# Fitting a nanobody to a receiver domain

A cysteine sits on one helix of this site, with a glutamate and an isoleucine about a turn away and a stretch of greasy side chains alongside. The target is a response regulator receiver domain-containing protein from Alphaproteobacteria, and the binder is a nanobody. Every structure here is computed, and every verdict on binding comes from a predicted interface rather than a measurement.

The target: MKQQLVSIVEDDRFFRESMERLLRSLGYKVHAFPSASQFLSSPHLGETACLIADVNMPGMTGLALYKQLVDTGRRIPTILVTAFPNDIDRARALADGVVLYLAKPVDHSTLTQCLSEILAP

The starting nanobody: EVQLVESGGGLVQPGGSLRLSCAASGSISRILLKAWYRQAPGKGRELVAGILSFGTTNYADSVKGRFTISRDNAKNTLYLQMNSLRPEDTAVYYCAFYSWDESLGEWIFYWGQGTLVTVSS

This is the structural model for those sequences.
């Protein structure tokens, strides 16, 4: 079975590297990016089977990143994570089709279940 | 082909109840999310309630405690029990499934045509 790519977009280095290690231990191929612009300019953008993005990032937010992907026709199942959850952003994300909106620290059980459903063979 | 058909909408007085149903037919592959969305005239679409394949539910804050999403997998049907209805709940309600499309190799949303709910004296 080919490894499916999970892309992580997170400006916090500690969280980014921690998530990268977790996902690789689960058997996924992982590319991690410190910004939305680096993700969007990646030559492997089209390979991304699932996106995990932080909401609060300098420049382009995770919500703006998701909106741009949808507007350009990219239907990547997306999980947004945030240290500062709020009901307005959550409602907007879910209305736009984001799969999950999760507060940090991320519940690993919920994340793992979601990934296994998105990336099932 | 996948078809979603909503029923159970209508005119109801404030404080009343309605139960919406969504019957799914056709060859439906992996379903990640089953949800109810609504759109009031002149407003954007919003998620009302959703249930992920692994059981996690999400509700809009405005409906928490009043609306309950449920599913009957044997009947391939999704429900929304709507209690304590308010004029602000007036909208067209849409059933939606976020499912893997084998022919496209993508996750896509399937939508019903909608059922109108009017809450008025």
């Amino acid at each position: 079975m080919k490894q499916q790519l999970v892309s992580i977009v997170e400006d916090d280095r500690f969280f980014r590297e921690s998530m990268e290690r977790l996902l690789r231990s689960l058997g996924y191929k992982v590319h991690a990016f410190p910004s939305a612009s680096q993700f969007l300019s990646s030559p492997h953008l089209g390979e991304t089977a699932c996106l995990i993005a932080d909401v609060n990032m300098p420049g382009m937010t995770g919500l703006a990143l998701y909106k741009q992907l949808v507007d350009t026709g990219r239907r990547i199942p997306t999980i947004l994570v945030t240290a500062f959850p709020n009901d307005i952003d959550r409602a907007r994300a879910l209305a736009d089709g984001v799969v999950l909106y999760l507060a940090k620290p991320v519940d690993h059980s919920t994340l793992t279940q979601c990934l296994s459903e998105i990336l099932a063979p | 082909e996948v078809q979603l058909v909503e029923s159970g909408g209508g005119l109801v007085q404030p404080g009343g109840s309605l139960r919406l149903s969504c019957a799914a037919s056709g060859s439906i592959s992996r379903i990640l999310l089953k949800a109810w969305y609504r759109q009031a005239p002149g407003k954007g679409r919003e998620l009302v309630a959703g249930i992920l394949s692994f059981g996690t539910t999400n509700y809009a804050d405005s409906v928490k405690g009043r609306f309950t999403i449920s599913r009957d997998n044997a009947k391939n049907t999704l429900y929304l029990q709507m209690n304590s209805l308010r004029p602000e709940d007036t909208a067209v309600y849409y059933c939606a499934f976020y499912s893997w499309d084998e022919s496209l190799g993508e996750w896509i949303f399937y939508w019903g045509q909608g059922t109108l709910v009017t809450v008025s004296s």

Numbering runs sequentially along each chain, not by an antibody scheme. All mutations are in the nanobody, and each trial builds on the best design so far.

## 1. E106L/I108V

Does E106L/I108V leave binding intact? No, it is predicted to impair it. In the nanobody's CDR3 loop, Ile108 rests against the target's Arg75 and Glu106 grazes it. Neither replacement keeps a steady contact, so losing the acid, shortening the isoleucine, or both may be responsible.

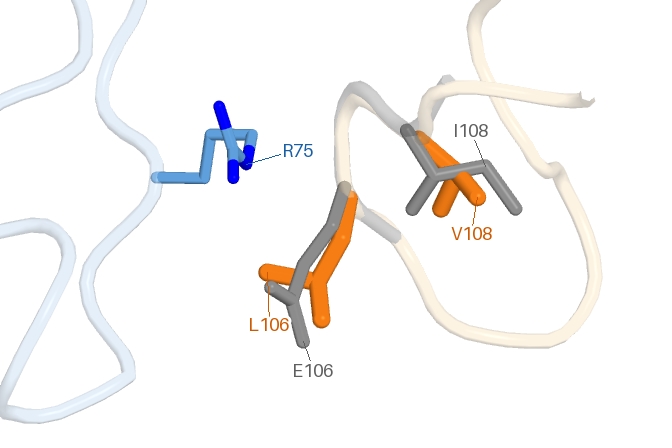
E106L/I108V beside Arg75, with old side chains gray, new ones orange and target residues blue. The close-ups each come from a single predicted structure, whose polar contacts are dashed; the text follows the consensus of the predictions, so the two can differ.

## 2. L33I/N58I

How does L33I/N58I look for binding? Promising: predicted binding improves. In CDR1, Ile33 reaches the target's Val99, where Leu33 had no steady contact. In CDR2, Ile58 gives up asparagine's hydrogen bond to target Arg90 and only brushes Arg90, Leu94 and Leu100.

The nanobody's Lys64 also ends up clear of the like-charged Arg90. Added hydrophobic contact and less repulsion may outweigh the lost bond. Both mutations carry forward.

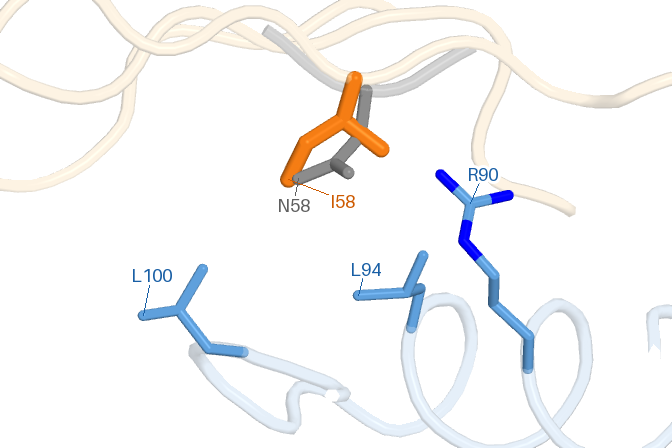
N58I with the target's Arg90, Leu94 and Leu100.

## 3. R30S/S53D

Is R30S/S53D an improvement over the best design so far? No, it is a large predicted step backward, with no reliable docking. Arg30 in CDR1 hydrogen-bonds to the backbone of target Ala120, and Ser53 in CDR2 to target Glu117. Serine probably lacks arginine's reach, while Asp53 would set one negative charge against another.

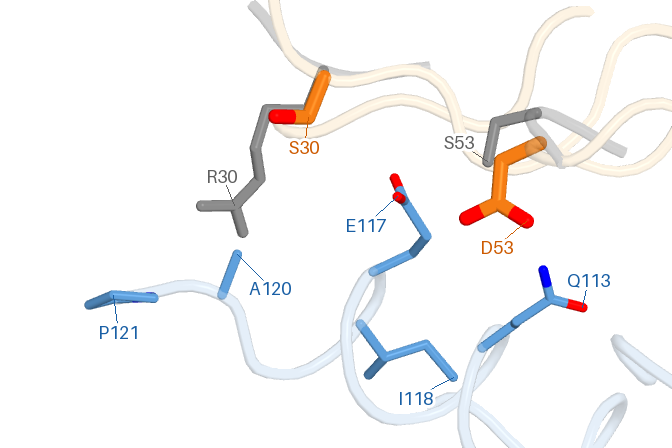
R30S/S53D overlaid on the earlier pose, near target Glu117, Ile118 and Ala120.

## 4. Y98V/E106Y

Does Y98V/E106Y help or harm binding? It harms it badly in the prediction, leaving the nanobody's placement uncertain. Tyr98 in CDR3 only skims the target's Pro77 and Val99, as Glu106 does Arg75. Such light contacts don't explain so large a loss.

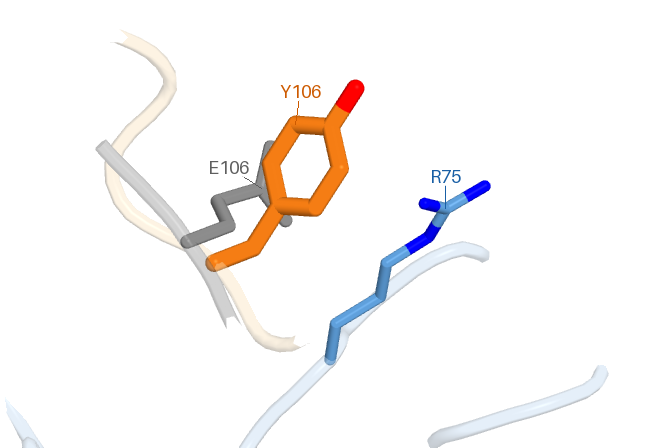
E106Y overlaid on the earlier pose beside target Arg75.

## 5. L32V/F109H

Does binding survive L32V/F109H intact? No, it weakens in the model. Leu32 in CDR1 lies against the target's Val99, Glu117 and Ile118, and the shorter valine trades Val99 for Cys114. His109 in CDR3 keeps phenylalanine's contact with target Gly97, adds Leu94 and hydrogen-bonds to the backbone of Val98.

But the pose shifts, and the nanobody's Tyr37 loses its hydrogen bond to the target's Leu94 backbone. The new contacts apparently fail to compensate.

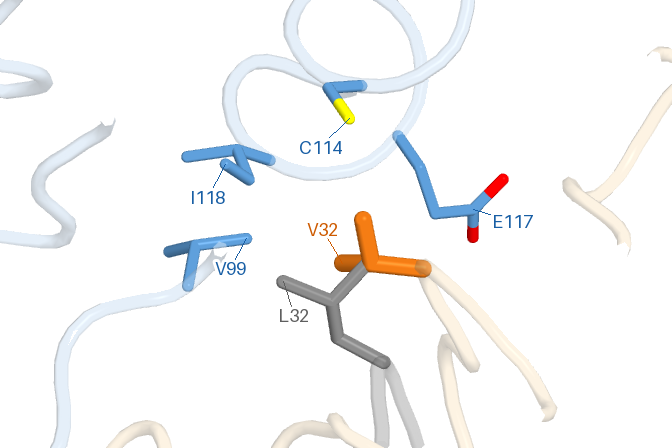
L32V among target Val99, Cys114, Glu117 and Ile118.

## 6. F54K/Y59S/E106W

What is the outlook for F54K/Y59S/E106W? Very poor: predicted binding collapses, and no trustworthy arrangement emerges. Phe54 in CDR2 covers the target's Gln113, Cys114 and Glu117, a job a flexible, charged lysine may do badly. Tyr59 bonds to target Arg90 through its backbone, which serine could in principle still do. Trp106 adds bulk near target Arg75, and the three effects can't be separated.

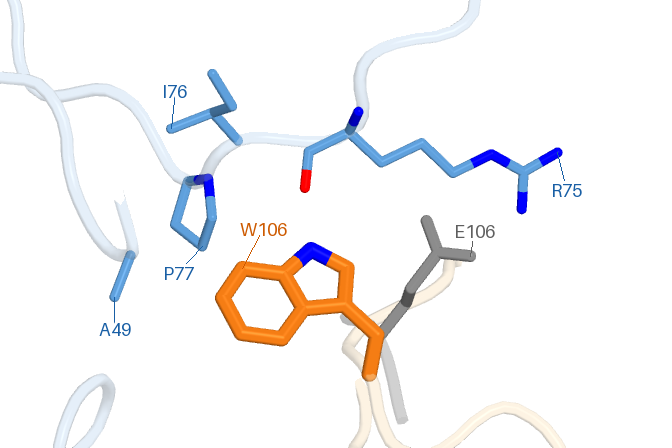
E106W overlaid on the earlier pose, near target Arg75, Ile76 and Pro77.

## 7. L32F/F54V/Y98F

Does L32F/F54V/Y98F beat the best design so far? No, it is predicted to fall far behind, without a dependable binding position. Phe32 may crowd the space by the target's Val99 and Ile118, while Val54 offers less surface to its Gln113 and Cys114. Phe98 drops a hydroxyl. All three are hydrophobic, so greasiness alone seems insufficient.

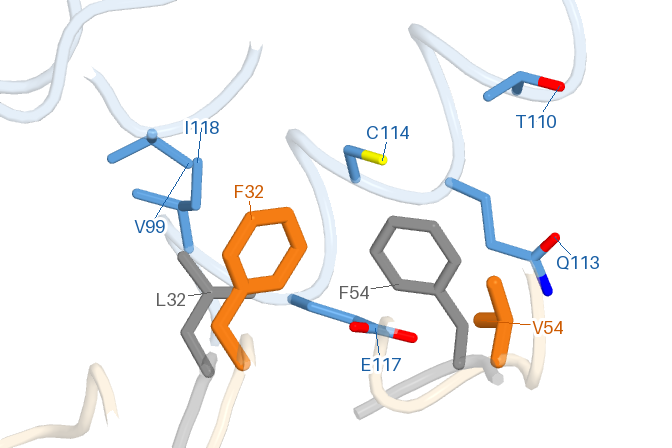
L32F/F54V with target Val99, Gln113, Cys114, Glu117 and Ile118.

## 8. R30K/Y59G/Y98A

Is R30K/Y59G/Y98A a help or a harm? A severe harm to computed binding, and the docking becomes unclear. Lysine keeps Arg30's charge but lacks its fan of hydrogen-bond donors for the target's backbone. Glycine may loosen the nanobody backbone that meets target Arg90, and alanine removes the ring near target Val99.

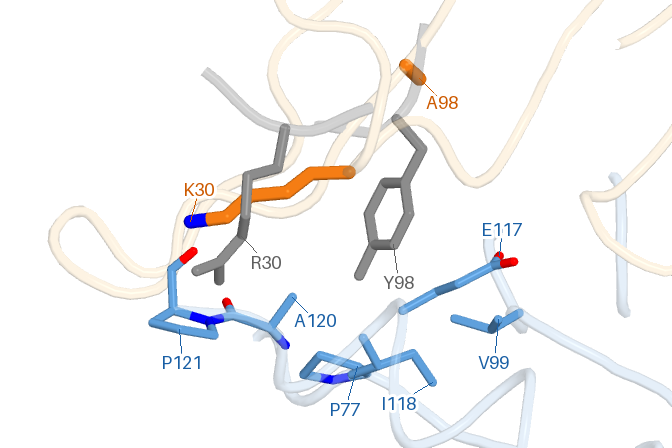
R30K/Y98A with target Pro77, Val99, Ile118 and Ala120.

## 9. L52F/F109W

Does L52F/F109W preserve binding? Yes, and it is predicted to improve it. Leu52 in CDR2 contacts the target's Leu100, while the broader phenylalanine spans both Val99 and Leu100. The nanobody's Ile58 also settles against target Leu94.

Trp109 touches target Gly97 more lightly than Phe109 did, so fuller coverage of the hydrophobic patch is the likelier explanation, though neither mutation is tested alone. Both carry forward.

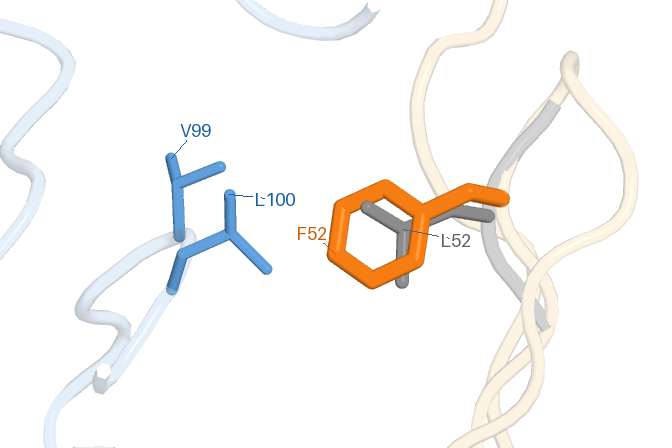
L52F with the target's Val99 and Leu100.

## 10. L32V/E106Q

How does L32V/E106Q shape up? Poorly, with a steep drop in predicted binding. In the best design so far, Glu106 now forms a salt bridge with target Arg75. Glutamine keeps a hydrogen bond there but loses the charge pairing.

Val32 loses leucine's contact with target Ile118, and the nanobody's Trp107 loses its hydrogen bond to that residue's backbone. Valine has again featured in a setback here, though never alone.

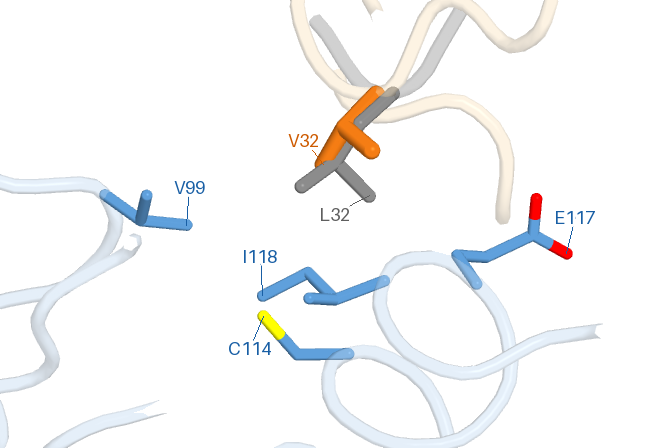
L32V with target Val99, Cys114, Glu117 and Ile118.

## 11. R30Y/E106D/W107F

Is R30Y/E106D/W107F a step up? No, it is a long step down in the prediction, with no convincing fit. Tyrosine is unlikely to reproduce Arg30's bonds to the backbone of target Ile118 and Ala120, and the shorter Asp106 may struggle to reach target Arg75. Trp107 in CDR3 nestles against the target's Pro77 and Ile118, and phenylalanine lacks its ring NH for bonding to the Ile118 backbone.

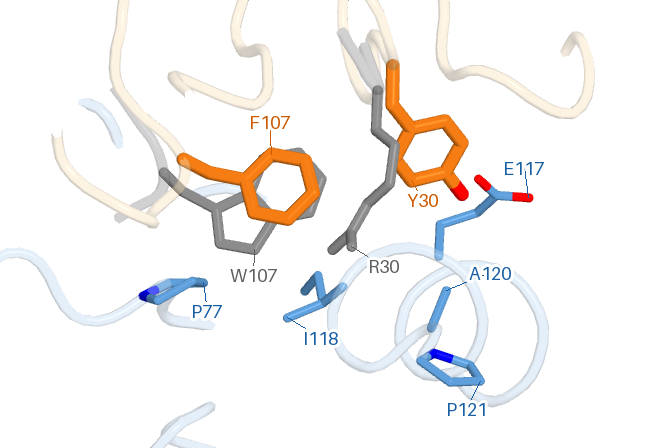
R30Y/W107F overlaid on the earlier pose, near target Pro77, Ile118 and Ala120.

## 12. S29T/I108L

Does S29T/I108L help or hurt? Neither, really: predicted binding is about the same. Position 29 in CDR1 has no steady contact with either side chain, and Leu108 leans on target Arg75 just as isoleucine does. The nanobody's Arg30 gains a bond to the backbone of target Glu117, without evident benefit. Neither mutation is kept.

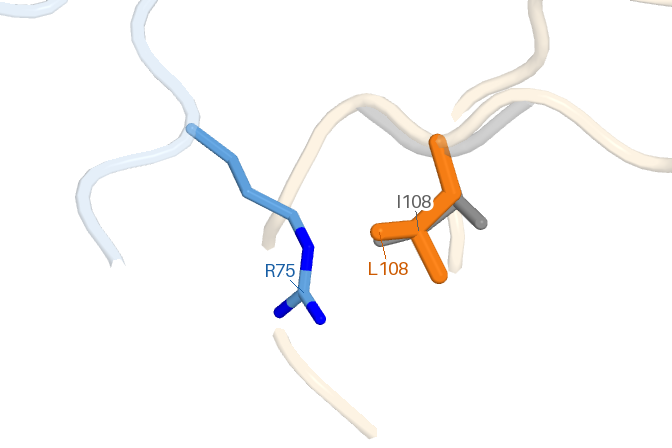
I108L beside the target's Arg75.

## 13. S53K/E106M

Does S53K/E106M leave binding unharmed? No, modelled binding suffers, and the nanobody docks differently. Lysine might seem a natural partner for target Glu117, yet it makes only glancing contact where Ser53 made a hydrogen bond. Met106 lies against the target's Val70 and Arg75 but cannot form a salt bridge. Losing either polar link could explain the decline.

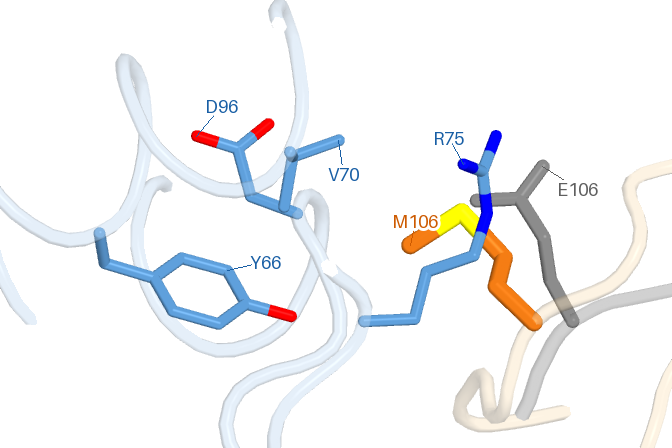
E106M near target Val70 and Arg75, with the old binder laid onto the new pose.

## 14. L32N/F54Y

How does binding fare with L32N/F54Y? Very badly in the prediction, which finds no credible placement. Asn32 brings a polar amide to where leucine meets the target's Glu117 and hydrophobic Ile118. Tyr54 adds a hydroxyl to the ring on target Gln113 and Cys114. Burying either group without a partner could be costly.

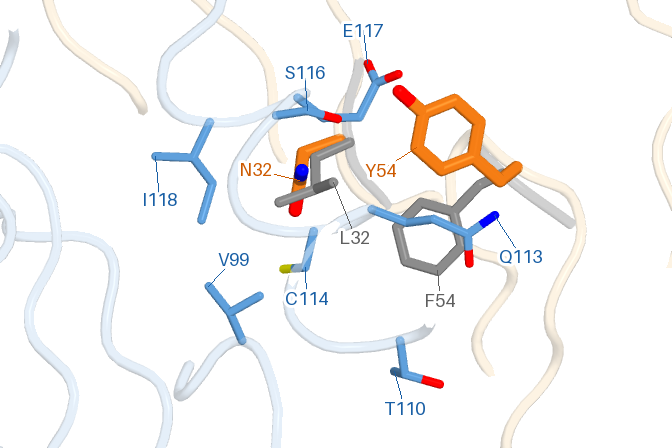
L32N/F54Y overlaid on the earlier pose, near target Gln113, Cys114, Glu117 and Ile118.

## 15. T56L/W100Y/I108L

Does T56L/W100Y/I108L improve on the best design so far? Yes, it is a predicted improvement. Leu56 in CDR2 just reaches the target's Leu100 and Thr110, where threonine had no steady contact. Position 100 in the nanobody's CDR3 has none before or after, and Leu108 stays against target Arg75.

I108L and the extra Arg30 bond to target Glu117 both appeared in trial 12 without a gain. That points toward T56L or W100Y, though the contacts say little about why. All three carry forward.

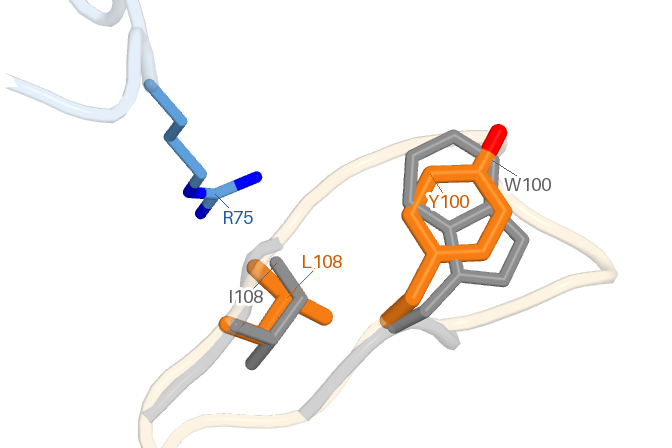
W100Y/I108L with the target's Arg75.

## 16. Y59H/Y98K

Is Y59H/Y98K good or bad for binding? Very bad, the prediction says, and the docking is unresolved. Tyr98 now rests on the target's Val99, so lysine would bring a charge to a hydrophobic contact. Histidine could still make position 59's backbone bond to target Arg90, but any role for its side chain is unclear.

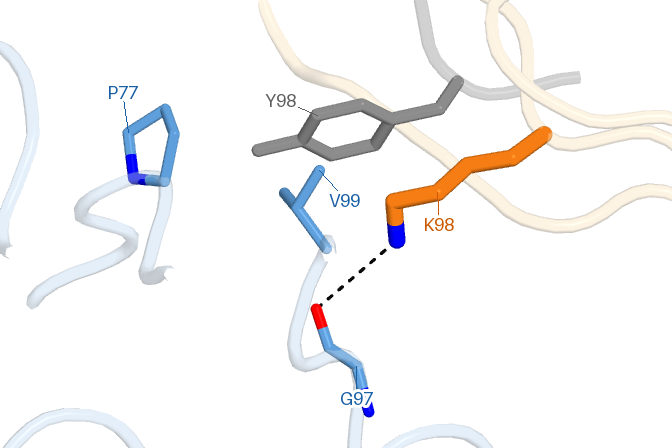
Y98K near the target's Pro77, Gly97 and Val99.

## What this target wants

The overall best design comes from trial 15 and carries L33I/L52F/T56L/N58I/W100Y/I108L/F109W. It is predicted to bind far better than the start, with a confidently modelled interface.

Its sequence: EVQLVESGGGLVQPGGSLRLSCAASGSISRILIKAWYRQAPGKGRELVAGIFSFGLTIYADSVKGRFTISRDNAKNTLYLQMNSLRPEDTAVYYCAFYSYDESLGEWLWYWGQGTLVTVSS

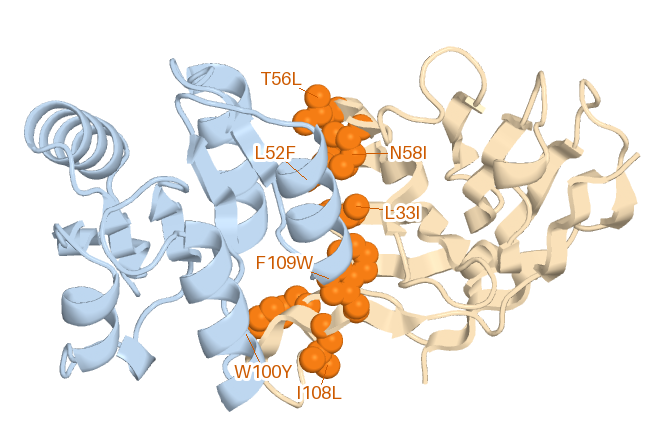
The final complex, with the target pale blue, the nanobody pale orange and side chains changed from the start as orange spheres.

The predictions favor hydrophobic cover for the target's Leu94, Val99 and Leu100, supplied by the nanobody's Ile33, Leu47, Phe52, Ile58 and Tyr98. They also favor keeping Leu32 and Trp107 against target Ile118, and Phe54 over target Gln113 and Cys114.

The polar links ask for particular shapes. The nanobody's long Arg30 reaches the target backbone at Glu117, Ile118 and Ala120, and its small, neutral Ser53 bonds to Glu117. Its acidic Glu106 pairs with target Arg75, where either leucine or isoleucine serves at position 108. Tyr37 and the backbone of Tyr59 add hydrogen bonds to the target's Leu94 backbone and Arg90, respectively.

The predictions argue against charging position 53, resizing Leu32 or making it polar, and replacing Arg30, Phe54, Tyr59, Tyr98, Glu106 or Trp107. Every variant that did so fared worse, though each carried other mutations, so these are cautions about combinations rather than proof for any single position.